Reading a minibinder interface with a nematode Skp1-related protein

The starting design is a 67-residue, three-helix minibinder set against the Skp1-related protein of Ditylenchus destructor. Its first two helices do most of the touching.

Target sequence: MESEEAGPGPVSTSQMLACETSSRNIIACKTADGDTVHVEIEVMNQSKAFKEAAEQPDFTVFSAETVKTPIFIKIVDWCRQRIGVPEPVVRTDPRTGQRIWFKLTEYEKKFFAIPVPEIVEIMESAKQMQVESLYIYCAQSMANRIKNMTPEEIRQTLGLEDDLTLKEKFKIRKEHRSRMVKGDRRLKY

Starting binder sequence: MREIRTLESAADALMEAVRAGAEFALLLLRYITEQYKRQVEREGSSAYAERKIREYERFLDEEDRRR

Predicted complex (target, then binder):
Amino acid sequence: MESEEAGPGPVSTSQMLACETSSRNIIACKTADGDTVHVEIEVMNQSKAFKEAAEQPDFTVFSAETVKTPIFIKIVDWCRQRIGVPEPVVRTDPRTGQRIWFKLTEYEKKFFAIPVPEIVEIMESAKQMQVESLYIYCAQSMANRIKNMTPEEIRQTLGLEDDLTLKEKFKIRKEHRSRMVKGDRRLKY
Amino acid sequence: MREIRTLESAADALMEAVRAGAEFALLLLRYITEQYKRQVEREGSSAYAERKIREYERFLDEEDRRR
């Protein structure tokens, strides 16, 4: 038994007994919706933005000012699953230049079984919170989800208006071809 | 400013998707980049917006050279 049990105020022993399973330092996190979400510090340490904010001497509340509550809760859940998991290593096939995709766990498959606009929102929020593992997996999920879509389908899915004229699009395609390889006329087209 | 952020978010996501293997989306990224440039011009350029435009254009040029 630790000597701290011998000298505790009324609550110290119960905090010690719970430390490995449920007792954690808890931090208040304010979201863009104005909600407060209470999260274990160990979980929030998966966010580099949190770690940097927590270095401030007066730190009492983490402000996720740009992240709405539903998205914040999903990011927290992701962070909880990453405790003790090594950071993912992005690999690229040296012959093709294509990224070698991670094989998803059942948790990860369920996590990304959401609409593409939500994946984009999570990706933005992961960038702002500096949860790099989530950003990396969001990029892969985006690529996988759109790989069989037409440009029109992608534009519609992302809610993007198409305000370019056919003449403007033709100019862009022409400039694209002319920049491919300098000095080789066959490749300008 | 919301239209600029929507275009920026889409461009960032498409750029990362192309890096992850969605090369067919490159033409769409060119269109979105042009729309972003036009919106920045309408609403007033900033150092931040100019850096984003250079980032997208550099990425697009690099992808062209891979052929």

All structures and outcomes here come from a structure prediction model, and real binding may differ. Residues numbered up to 67 are the binder's, and higher numbers are the target's.

Helix 1 lays small alanines against the target's V120, M142, A143 and L160. Helix 2 runs from I146 and I154 toward I172 and the acidic D163 and E168, while helix 3 adds a salt bridge from D61 to R179. Each candidate is compared with the reference, the best design so far, and its mutations are kept only if it replaces that reference.

The first candidate, E23->V/L27->Y/R38->K, is less likely to bind, by the model. In helix 2, Y27 reaches beyond leucine's partner R173 to I172, M180, L187 and Y189, while K38 keeps the salt bridge to E168 but loses the one to D163. V23 finds no lasting partner. The binder moves, taking A10 off L160 and A13 off V120, so the larger ring may gain contacts at helix 1's expense.

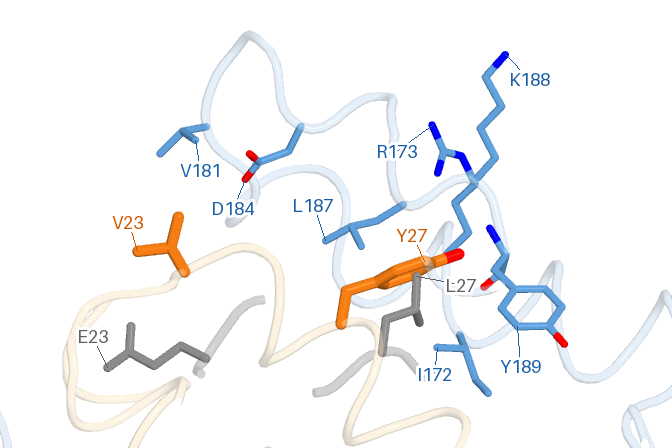
L27->Y and E23->V near target I172, R173, L187 and Y189, with old side chains gray, new ones orange and target residues blue. Dashes in these pictures mark polar contacts in a single prediction; the text goes by what most predictions agree on, which may be fewer bonds.

With L27->I/D64->S/R66->E, the model again finds binding less likely. I27 trades R173 for H176 and Y189. In helix 3, S64 rests against R179 and E66 has no stable contact. A20 also loses its backbone hydrogen bond to W101, and R67 leaves M180.

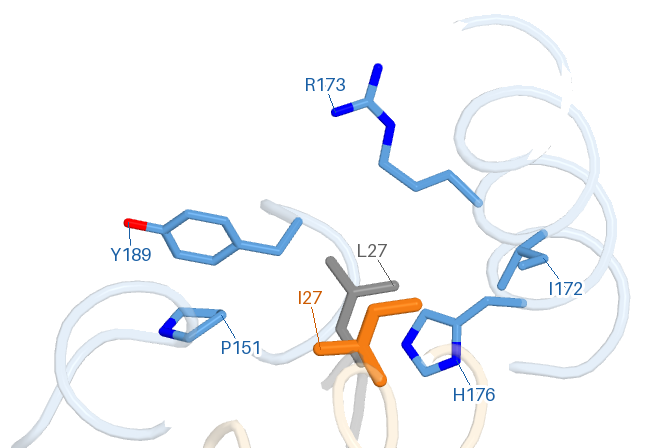
L27->I beside target R173, H176 and Y189.

L14->E/L27->R/Y31->F makes predicted binding far less likely. The model cannot place this binder reliably, so any explanation rests on the old contacts. E14 would bring a charge near the hydrophobic I146 and I154, R27 would face the like-charged R173, and F31 lacks the hydroxyl for hydrogen bonding to R173.

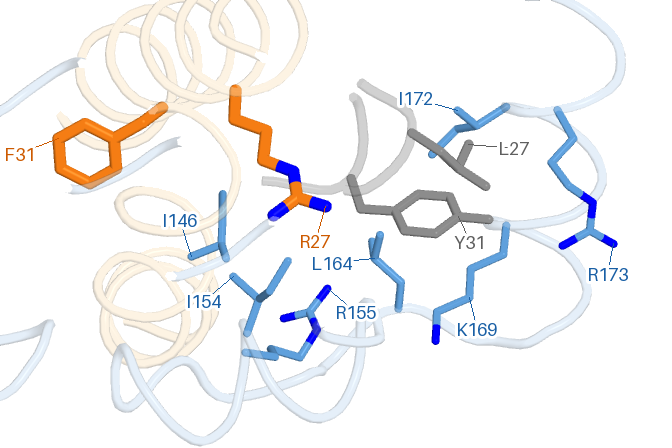
Y31->F and L27->R laid onto the earlier pose, near target K169, I172 and R173.

S9->R/F24->Q/Q35->R is more likely to bind, by the model, and becomes the reference. In helix 1, R9 reaches V120 and forms a salt bridge with E124, both of which serine only grazed. Q24 exchanges phenylalanine's nonpolar contacts for hydrogen bonds to the backbone of I146 and K147. R35 gives up hydrogen bonds to R155 and D163 but keeps one to the E161 backbone, and its charge suits this acidic loop. Any of the three could contribute.

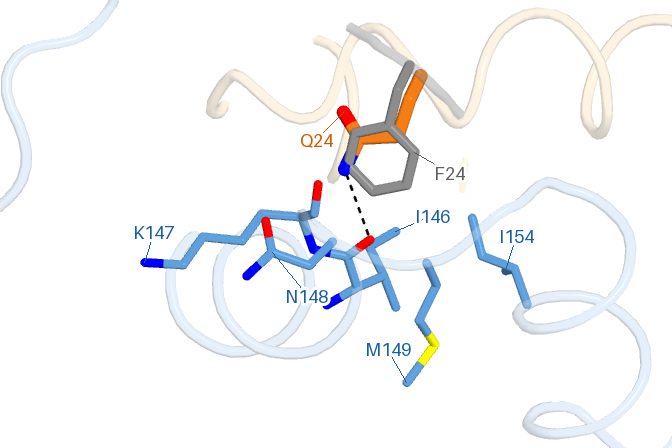
F24->Q beside target I146, K147 and M149.

Next, L26->M/L27->Y/R38->K comes out far less likely to bind in the model. M26 largely lets go of H176, Y27 adds I172, and K38 holds E168 but not D163. R35 also loses its hydrogen bond to E161. A looser grip on the acidic loop may matter, though these changes hardly explain so large a drop.

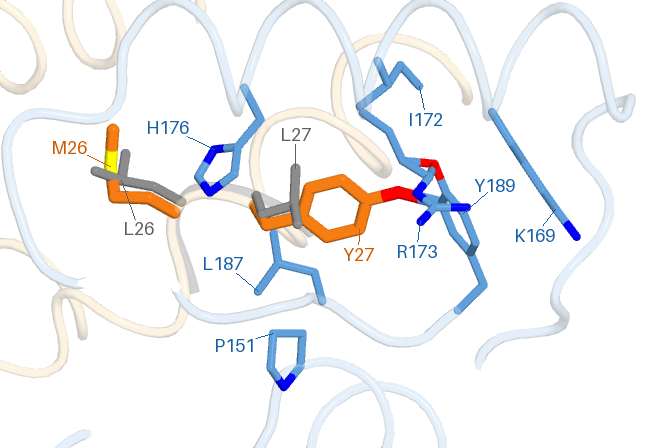
L27->Y and L26->M near target P151, I172, R173 and H176.

For A10->G/Y31->F/R38->S, the predicted chance of binding falls. G10 lacks the methyl group that met L160, and glycine tends to destabilize helices. S38 is too short to reach D163 or E168. F31 keeps the ring's contacts with L164, K169 and I172, so the other two mutations are the likelier causes.

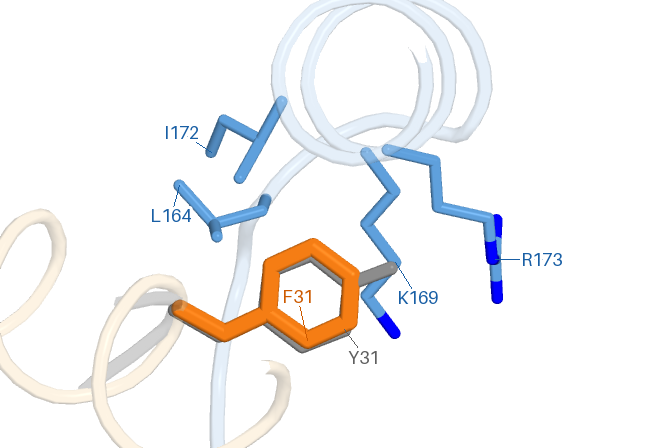
Y31->F among target L164, K169, I172 and R173.

The model rates M1->S/E23->V/R38->K more likely to bind, and it takes over as the reference. The contacts do not explain why: S1 has no regular partner, V23 only brushes L187, and K38 retains E168 while giving up D163. Since V23 and K38 both appear in earlier losing candidates, neither is enough alone to account for those losses.

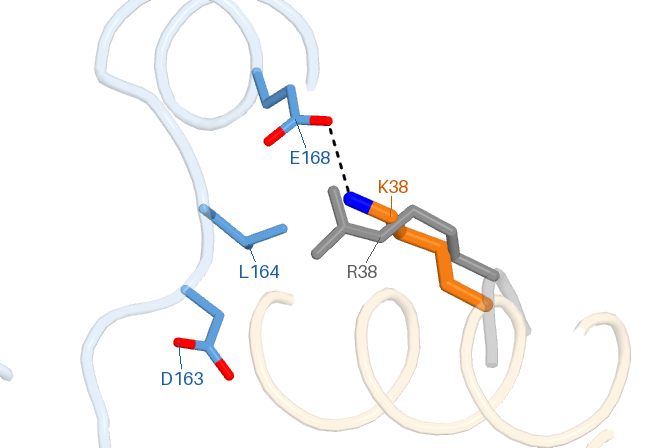
R38->K near target D163, L164 and E168.

A10->V/L14->Y/L27->I leaves the binder less likely to bind, by the model. V10 moves from L160 to M142, Y14 leaves L158 for I146 and I154, and I27 turns to H176 and L187. The binder settles differently, with A13 off V120 and E16 off M123 and Y135. Added bulk on the inward face of helix 1 plausibly displaces it.

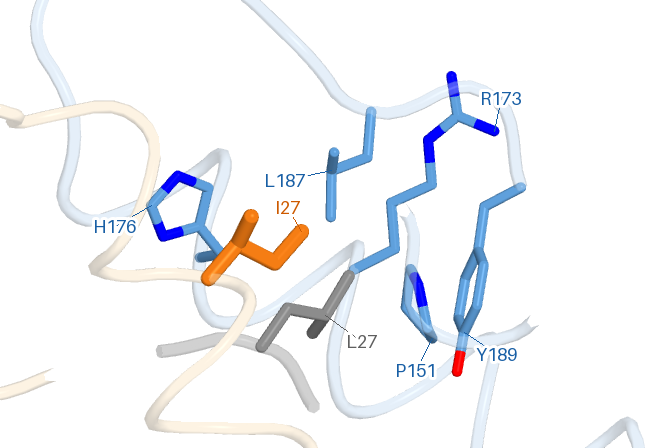
L27->I among target P151, R173, H176, L187 and Y189.

Binding is also predicted to be less likely with A17->F/R30->E/K38->M. F17 touches more of the hydrophobic surface, including M123, I146 and L158, and E30 adds a salt bridge to R179. However, neutral M38 cannot pair with E168, and R9 loses V120 and E124. The large ring may be levering helix 1 away.

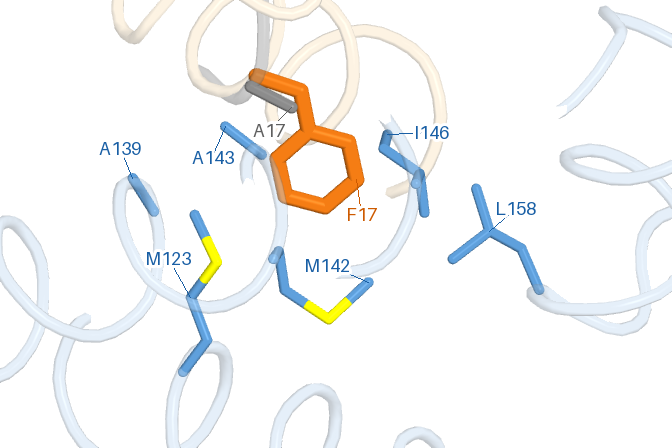
A17->F among target M123, M142, I146 and L158.

L27->Y/D61->E/R66->K lowers the modelled likelihood of binding. Y27 adds I172 and H176, but its neighbor Y31 loses I172, which suggests the rings compete for space. E61 fails to keep the salt bridge to R179 despite having the same charge as aspartate, and K66 makes no sustained contact.

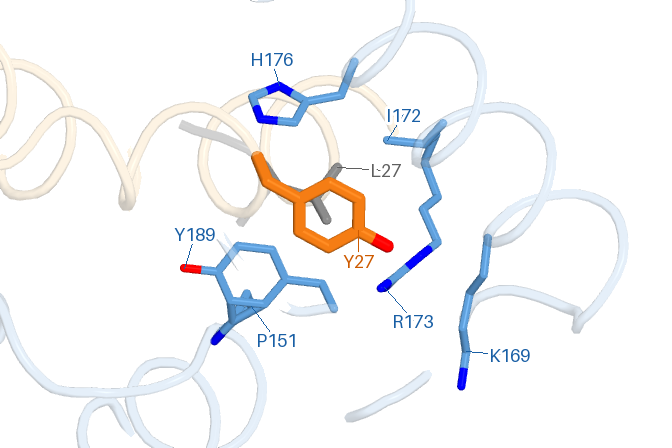
L27->Y near target I172, R173, H176 and Y189.

Y31->H/E34->D/R35->Y is far less likely to bind, by the model, which finds no dependable placement for it. In the reference, Y31 and E34 both cover I172, and R35 pairs with D163. A smaller ring, a shorter acid and the loss of a positive charge may together undo this stretch of helix 2.

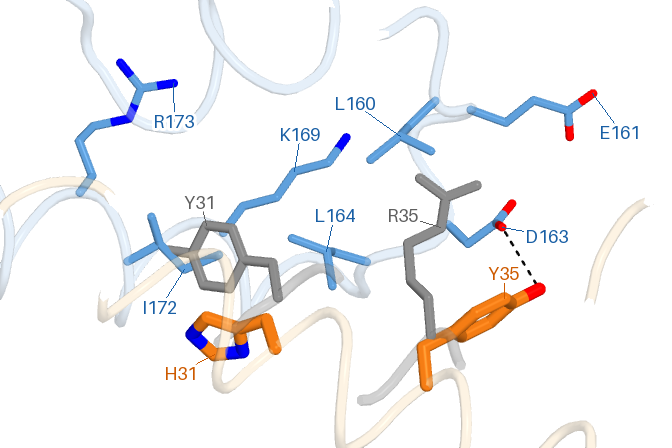
R35->Y and Y31->H near target E161, D163, L164 and I172.

With R9->S/L28->F/Y31->S, the model makes binding much less likely. S9 forfeits the salt bridge to E124, F28 adds P151 to leucine's I154 and R155, and S31 scarcely reaches L164 or I172. The binder repositions, breaking helix 1's contacts with V120, L158 and L160. Emptying the space that the Y31 ring filled is a plausible cause, though it is not tested alone.

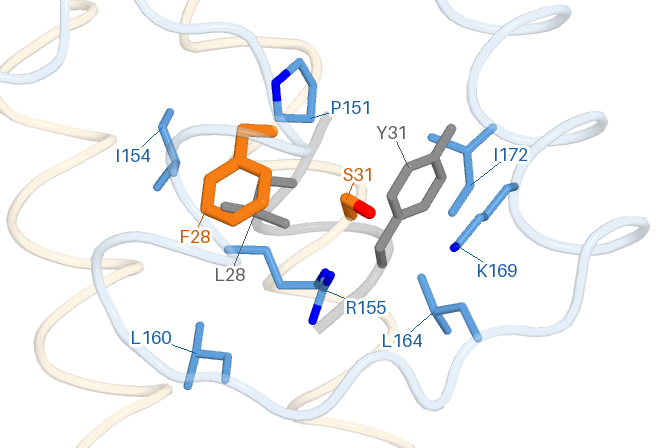
L28->F and Y31->S near target P151, I154, L164 and I172.

The candidate A10->Y/L27->A/Y31->H is less likely to bind, according to the model. Y10 keeps L160, adds V120 and hydrogen bonds to the L158 backbone. In helix 2, however, A27 loses P151, R173 and Y189, H31 loses K169 and R173, and R30 comes away from I172 and H176. The smaller side chains seem to give up more than Y10 supplies.

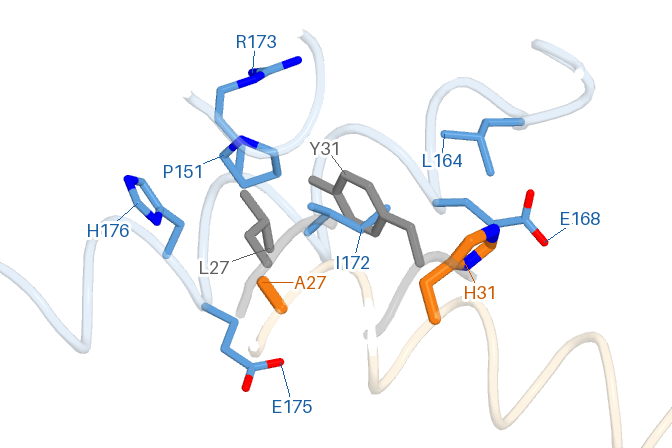
Y31->H and L27->A near target P151, L164, I172 and R173.

R9->T/L14->I/A20->F raises the predicted likelihood of binding and becomes the reference. At the end of helix 1, A20 offered only a backbone hydrogen bond to W101. F20 keeps it and settles among R99, W101, F102, I136, A139 and Q140, a largely nonpolar pocket suited to a ring. T9 touches E124 without a salt bridge, I14 stays on L158, and new salt bridges join D12 to K127 and E16 to R99. F20 is the likeliest contributor, although it is not isolated.

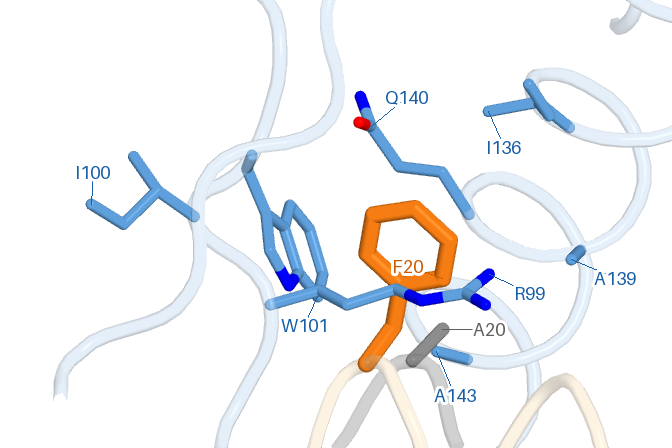
A20->F among target R99, W101, I136, A139 and Q140.

E16->M/F20->N/I32->L is much less likely to bind, by the model. N20 hydrogen bonds to W101 but leaves the pocket mostly empty. M16 loses the salt bridge to R99 and the contacts with M123 and Y135, and both L32 and A10 slip from L160. This fits a need for the ring at position 20, though the other losses may share the blame.

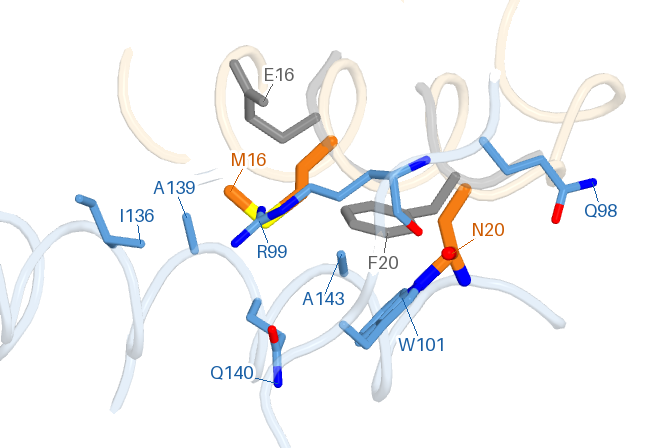
F20->N and E16->M near target R99, W101, I136 and Q140, with the old binder laid onto the new pose.

The best design is therefore the one produced by R9->T/L14->I/A20->F. Relative to the start it carries M1->S/S9->T/L14->I/A20->F/E23->V/F24->Q/Q35->R/R38->K. By the model it is far more likely to bind than the starting design, and its interface is predicted with confidence.

Final binder sequence: SREIRTLETAADAIMEAVRFGAVQALLLLRYITERYKKQVEREGSSAYAERKIREYERFLDEEDRRR

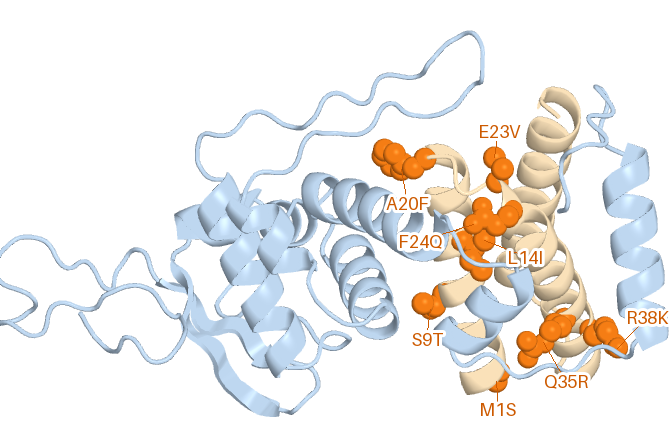
The final complex, with the target pale blue, the binder pale orange and side chains that differ from the start as orange spheres.

For this target, the predictions favor a helix 1 with alanines at 10, 13 and 17, an aliphatic residue at 14 against L158, and an aromatic ring at 20 in the pocket beside W101. In helix 2 they favor glutamine at 24 for the backbone around K147, leucines at 27 and 28, tyrosine at 31 across L164, K169 and I172, and isoleucine at 32 on L160. Complementary charges line the edges: D12 with K127, E16 with R99, R35 with D163, lysine or arginine at 38 with E168, and D61 with R179.

The predictions disfavor replacing L27, shrinking the ring at 20 or 31, adding bulk at 10 or 17, putting a charge at 14 and removing one at 35 or 38. Because mutations always come in groups, these preferences are inferences, but they repeatedly suggest that extra contacts at one position are of little use when they unseat the rest of the interface.